# Side-chain replacements in a minibinder against a Roseibacillus lipoprotein

The target is a lipoprotein from Roseibacillus, possibly a single domain of it. Its binding site consists of strands and neighbouring loops, faced by a 65-residue helical minibinder.

Target sequence: MKPIVWLAGLALVGASCSSHERLEVKQFTVRAADPEWSDELMVRGEIQKRLYGAVSEEERQARRGQYYSARWRVDPAAGPIRVTFQYRQAATGSQVRALVQDIVPQAETGVAEFQIAGEAYQKGGRVLAWRTTLEQGDQLLGEKKSFLWE

Starting binder: DDDELSEEDKEFIQDVVMALYNKGFDLFEKEFGYDIDYDKLEEEFEKILKPFMKALKRELRRLLQ

Predicted complex (target, then binder):
Amino acid sequence: MKPIVWLAGLALVGASCSSHERLEVKQFTVRAADPEWSDELMVRGEIQKRLYGAVSEEERQARRGQYYSARWRVDPAAGPIRVTFQYRQAATGSQVRALVQDIVPQAETGVAEFQIAGEAYQKGGRVLAWRTTLEQGDQLLGEKKSFLWE
Amino acid sequence: DDDELSEEDKEFIQDVVMALYNKGFDLFEKEFGYDIDYDKLEEEFEKILKPFMKALKRELRRLLQ
């Protein structure tokens, strides 16, 4: 009820205030299927159908997880960039894992996608703390941390 | 409020707060279904849990003196 109204208002503000930050991180979660979720999926747009089109329980379990989009802004002439996503999960305690993408930017902006899904999600559970960095050359251009990182 | 707590004590507080955070997501997801903005939800949980974590740190320091 209130979260939906809040979400709509936030989305409009975000769209109207085009970001000039070098790094912005958004998250999306694909949860376990249940009958109500499947009915909503049939009504919703094609993105969710494409993400959820698994036909077996194993395939549905493999798509469960968390997805992070790291939007970056750089000078593409300044060379390759590295986007690093570090994270801790509910079942892994203090263990920190990392995913790394090395990108040759073709434009001033782009998105690096990271996913914690399938076995990583099933064994480790929800990502509860994360840190995302954007580097170009030997310079740290941006850093975002979830509330519980440290 | 900077940490004079041991690393073990800081990990304990972190573990407690992470467990509450995880449970909060579980309960919210069960109640509100699939139309959730997780960035916003995380922000709202932070508003509750950051003061709670500070209070836990303060209380643990008092118990350890």

The binder's first helix lies against target Arg88, Arg126, Leu128 and Leu148, its connecting loop meets Arg31, and its second helix covers Gln27, Thr29 and Phe147. All structures and binding effects described here are computer predictions, not laboratory measurements. Each round modifies the best design so far, and only improvements are carried forward.

## 1. p.Asn22Ser

Binder Asn22, in the first helix, hydrogen-bonds to target Arg126 and rests against Leu128. Its replacement by serine is predicted to be neutral for binding and is not kept. Serine still touches Leu128 but gives up the hydrogen bonding. New contacts, from binder Tyr38 to target Arg126 and binder Asp39 to target Thr29, may compensate.

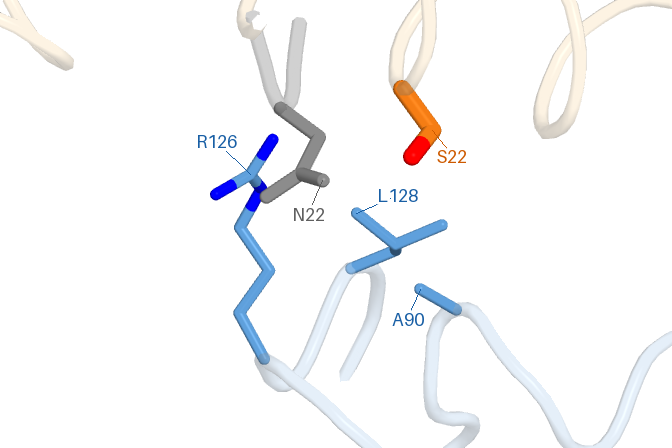
p.Asn22Ser (old side chain gray, new orange) beside target Ala90, Arg126 and Leu128 (blue). Each close-up shows one of several predicted models, with close polar atoms joined by dashes; the description keeps to bonds found in a majority of the models.

## 2. p.Gln14Val

Binder Gln14, in the first helix, hydrogen-bonds to the backbone of target Leu148. With valine here, predicted affinity is diminished. Valine only grazes target Arg88, Leu148 and Glu150. Its short, nonpolar side chain cannot make the hydrogen bond, which probably explains the loss, despite a new bond between binder Asp35 and target Ser38.

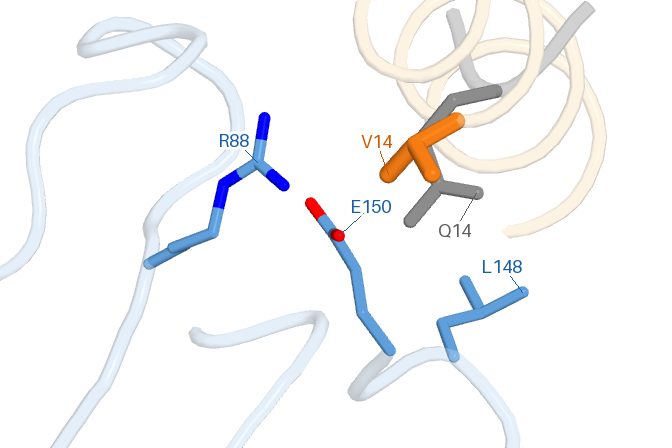
p.Gln14Val with target Arg88, Leu148 and Glu150.

## 3. p.Glu11Asp/p.Asp15Pro/p.Glu46Val

In the binder's first helix, Glu11 and Asp15 lightly brush target Ser94 and Arg88, respectively; in the second, Glu46 lies against target Phe147. Relative to the best design so far, these replacements make the predicted interaction far weaker. No reliable binding arrangement emerges. Proline disrupts helical backbone hydrogen bonding and is a plausible cause, but its effect is not isolated.

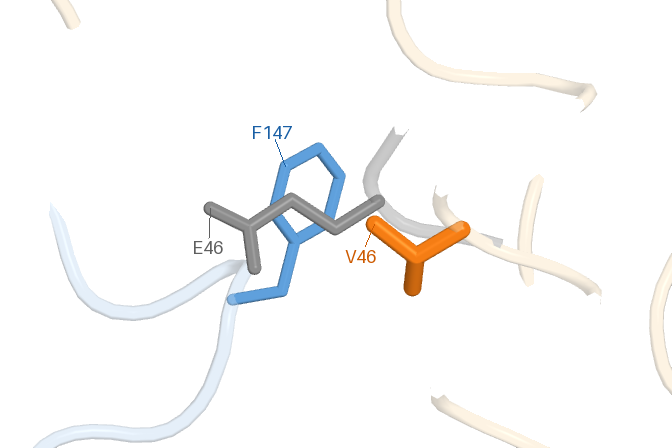
p.Glu46Val with target Phe147.

## 4. p.Tyr34His/p.Asp39Ala/p.Glu46Phe

Binder loop residue Tyr34 leans on target Arg31, while second-helix Asp39 hydrogen-bonds to the backbone of target Gln27 and Glu46 touches Phe147. The combination is a heavy loss for predicted binding. The binder cannot be placed with confidence. Alanine removes a hydrogen-bonding group and the other replacements alter packing surfaces, so any of them could contribute.

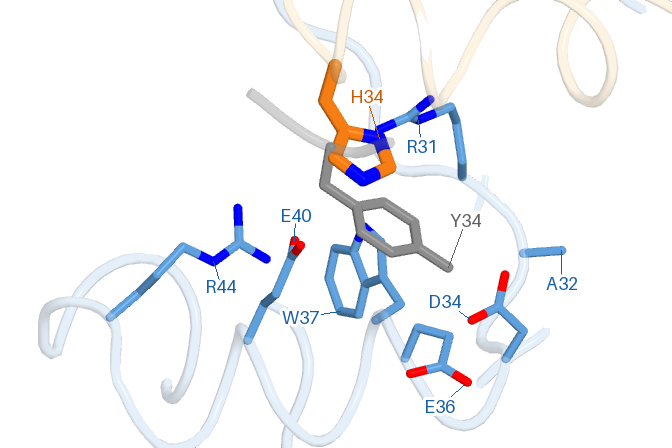
p.Tyr34His, overlaid on the earlier design's pose, near target Arg31, Trp37 and Arg44.

## 5. p.Tyr21Arg

Binder Tyr21, in the first helix, sits against target Leu128 and Leu148. Computed affinity falls sharply with arginine, and the complex has no dependable geometry. The likely reason is that an aromatic ring suits these hydrophobic leucines, whereas arginine brings a positive charge to them, close to target Arg126.

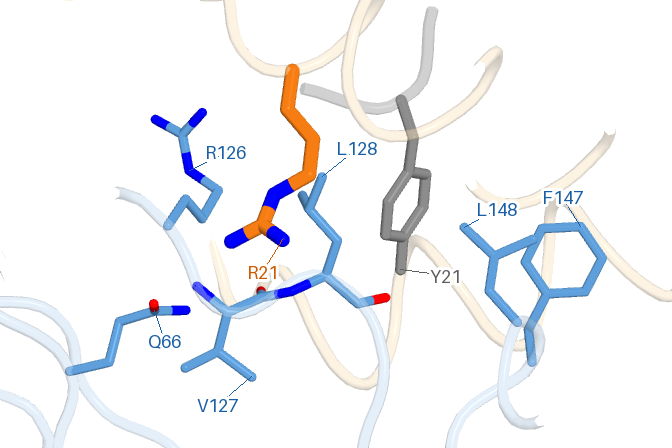
p.Tyr21Arg, overlaid on the earlier design's pose, with target Arg126, Leu128, Phe147 and Leu148.

## 6. p.Asn22Trp/p.Tyr34Trp/p.Leu49Ile

Binder Asn22 contacts target Arg126 and Leu128, Tyr34 contacts Arg31, and second-helix Leu49 contacts Phe147. Compared with the best design so far, the modelled interaction is much weaker. The binder's position becomes uncertain. The bulky tryptophans may crowd the interface, or isoleucine's branching may fit Phe147 poorly; these possibilities cannot be separated.

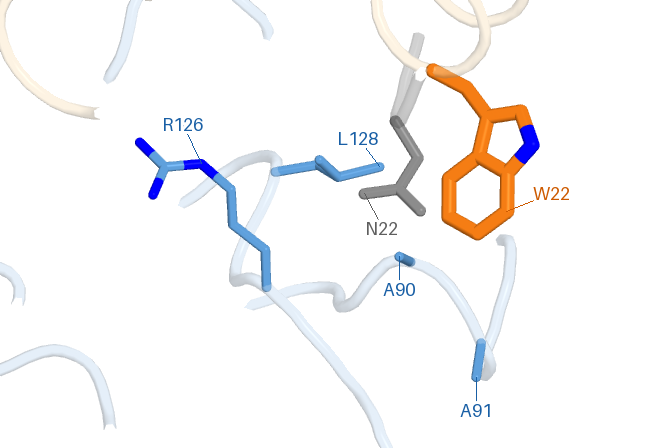
p.Asn22Trp with target Ala90, Ala91, Arg126 and Leu128.

## 7. p.Glu29Lys

Binder Glu29, late in the first helix, forms a salt bridge with target Arg126 and lies against Arg31. The lysine replacement counts as a major setback for predicted binding. No convincing complex is obtained. Reversing the charge between these arginines probably turns attraction into repulsion.

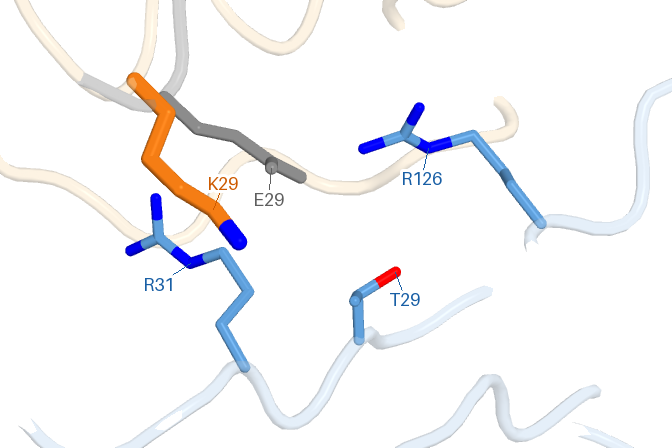
p.Glu29Lys, overlaid on the earlier design's pose, with target Thr29, Arg31 and Arg126.

## 8. p.Lys40Glu

Binder Lys40, in the second helix, has no persistent contact with the target. Predicted affinity declines with glutamate. The new carboxylate lies near the target's own Glu40, suggesting repulsion between like charges. A residue can evidently matter without touching the target.

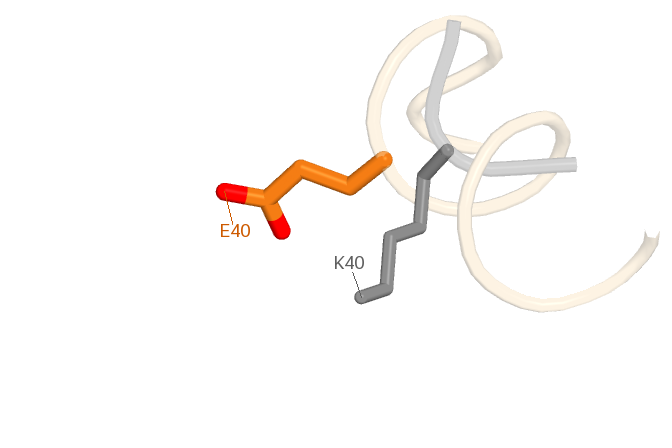
p.Lys40Glu, with the old binder overlaid on the new pose and no target residue near enough to draw.

## 9. p.Asn22Gln/p.Glu29Tyr/p.Asp35Gln

Binder Asn22 and Glu29 both engage target Arg126, while loop residue Asp35 skims Arg31. Against the best design so far, the expected interaction is far weaker. The binding arrangement is unresolved. Removing negative charge near the target's arginines is a reasonable explanation, though no single replacement can be blamed.

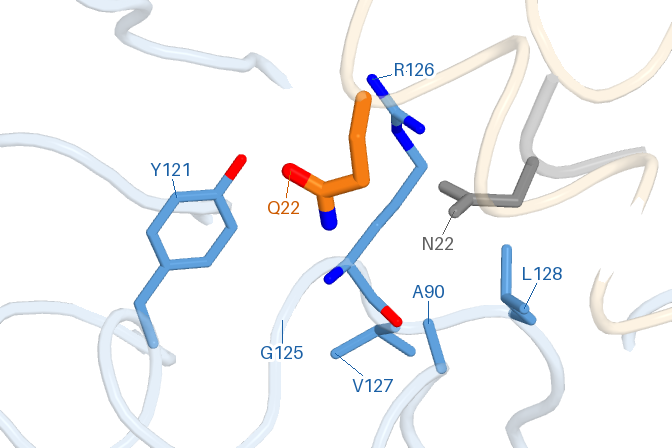
p.Asn22Gln, overlaid on the earlier design's pose, near target Ala90, Arg126 and Leu128.

## 10. p.Phe32Leu/p.Lys40Glu/p.Glu42Tyr

Binder Phe32, in the loop, and Lys40 make no lasting target contact; second-helix Glu42 hydrogen-bonds to target Gln27. This set is strongly unfavorable for predicted binding. It yields no trustworthy pose. Since p.Lys40Glu alone costs less, the other replacements probably add to the damage, perhaps by crowding Gln27 or disturbing the binder's own packing.

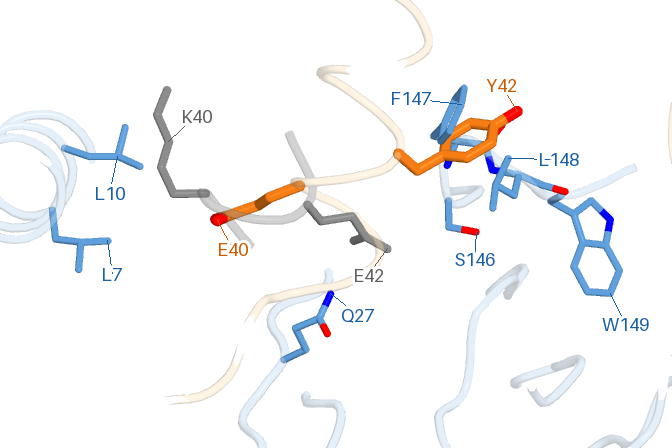
p.Glu42Tyr and p.Lys40Glu, overlaid on the earlier design's pose, with target residues including Gln27, Phe147 and Trp149.

## 11. p.Asn22Glu

Binder Asn22 hydrogen-bonds to target Arg126 and touches Leu128. With glutamate, predicted affinity is about unchanged, so the starting design remains the best design so far. Glutamate keeps the Leu128 contact but does not pair with Arg126. The binder shifts, and its Glu29 loses the salt bridge to that arginine. Negative charge at position 22 is therefore not sufficient for a gain.

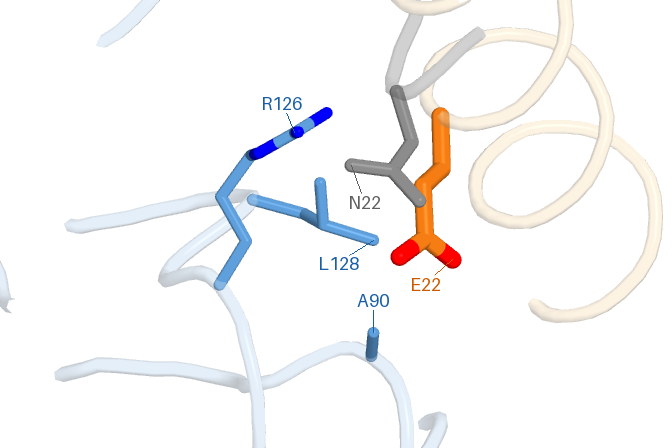
p.Asn22Glu with target Ala90, Arg126 and Leu128.

## 12. p.Glu29Gln/p.Phe32Leu/p.Met53Gln

Binder Glu29 contacts target Arg31 and Arg126, Phe32 has no stable target partner, and second-helix Met53 rests on Phe147. Relative to the best design so far, the computed interaction is much weaker. No credible placement is found. Neutralizing position 29 and making position 53 polar could each contribute, as could the smaller loop residue.

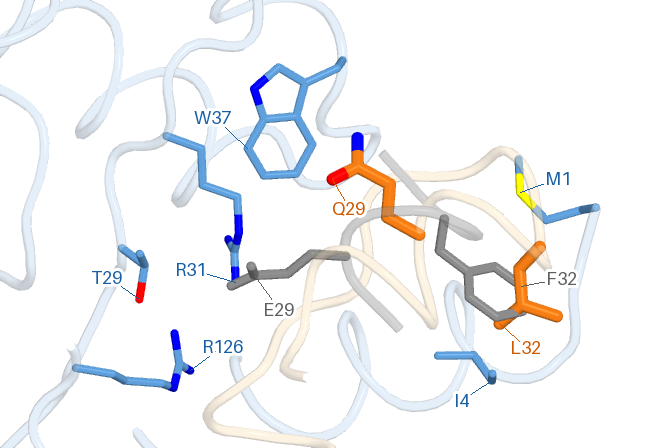
p.Glu29Gln and p.Phe32Leu with target residues including Arg31, Trp37 and Arg126.

## 13. p.Glu46Ala

Binder Glu46 lies against target Phe147. Alanine here is a loss for predicted binding. It still touches the ring, so the contacts do not readily explain the result; the longer glutamate may simply cover more surface.

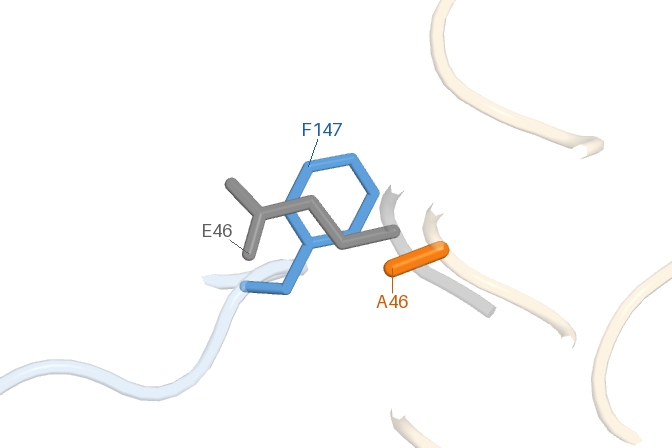
p.Glu46Ala with target Phe147.

## 14. p.Asn22Asp/p.Phe25Met/p.Glu42Asp

Binder Asn22 hydrogen-bonds to target Arg126, first-helix Phe25 packs against the same arginine, and Glu42 hydrogen-bonds to Gln27. Predicted affinity improves greatly, and this variant becomes the best design so far.

The binder shifts position. Asp22 forms a salt bridge with Arg126 while still touching Leu128, and Met25 maintains the packing on Arg126. Asp42 keeps the bond to Gln27 and also reaches Phe147, which gains binder Phe45 as a partner and loses Lys50. Aspartate may place its charge better than the longer glutamate of round 11, but the gain belongs to the three replacements together.

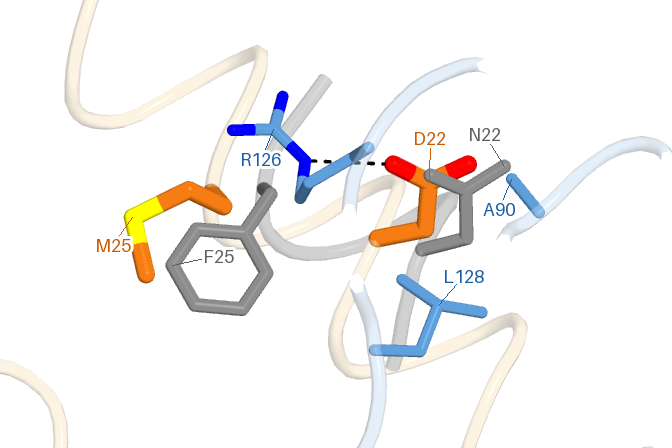
p.Asn22Asp and p.Phe25Met with target Ala90, Arg126 and Leu128.

## 15. p.Asp15Leu

In the round 14 design, binder Asp15 forms a salt bridge with target Arg88. Relative to that design, leucine makes the predicted interaction stronger, and it is carried forward. Leu15 settles against target Gly93. Binder Glu11 takes over the Arg88 salt bridge and hydrogen-bonds to Ser94, while binder Gln14 gains contact with target Glu150. The benefit probably comes from adding nonpolar packing while a neighbour preserves the charge pairing.

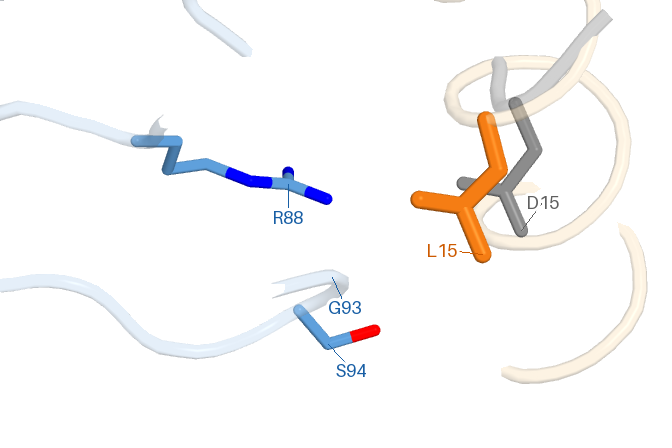
p.Asp15Leu with target Arg88, Gly93 and Ser94.

## 16. p.Glu11Asp/p.Asp42Pro/p.Phe45Gln

Binder Glu11 engages target Arg88 and Ser94, Asp42 contacts Gln27 and Phe147, and second-helix Phe45 lies on Phe147. The combination is a large loss for predicted binding and is discarded.

Asp11 retains the salt bridge but not the Ser94 bond, and neither Pro42 nor Gln45 holds a steady contact. The binder moves, its Glu29 and Gly33 losing their backbone hydrogen bonds to target Arg31, and its Tyr38 leaving Gln27. New salt bridges, from binder Glu29 to Arg31 and binder Arg61 to target Glu150, do not make up the difference. Helix distortion by proline and lost aromatic packing are both plausible causes.

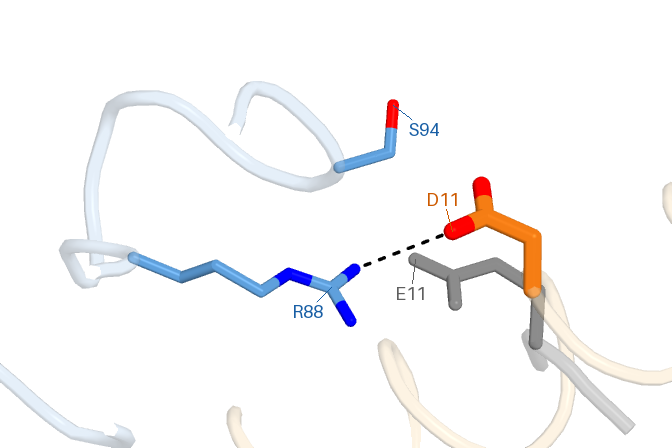
p.Glu11Asp with target Arg88 and Ser94.

## The resulting design

The best design overall comes from round 15 and carries p.Asp15Leu/p.Asn22Asp/p.Phe25Met/p.Glu42Asp. It is predicted to bind far better than the starting design, with a confidently modelled interface.

Final binder: DDDELSEEDKEFIQLVVMALYDKGMDLFEKEFGYDIDYDKLDEEFEKILKPFMKALKRELRRLLQ

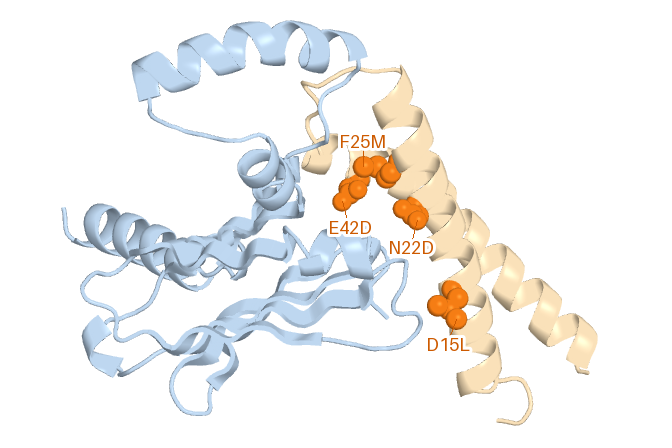
The whole final complex, with the target pale blue, the binder pale orange and side chains that differ from the start as orange spheres.

## What the target wants from a binder

The predictions favor acidic side chains facing the target's arginines: binder Asp22, Asp26 and Glu29 around Arg126, and Glu11 at Arg88. Position 22 tolerates serine or glutamate, and aspartate's benefit is seen only alongside Met25 and Asp42.

They also favor nonpolar packing, with binder Met18 and Tyr21 on target Leu128, Leu15 on Gly93, Met25 on Arg126, and Phe45 and Leu49 on Phe147, where Glu46 fares better than alanine. Hydrogen bonds complete the interface, from binder Gln14 to the target Leu148 backbone, from Asp39 and Asp42 to Gln27, and from the backbone at Glu29 and Gly33 to Arg31.

In the binder, the predictions argue against arginine at 21, lysine at 29, valine at 14 and glutamate at 40. Helical prolines and tryptophans at 22 and 34 also look unpromising, although they appear only in combination with other replacements.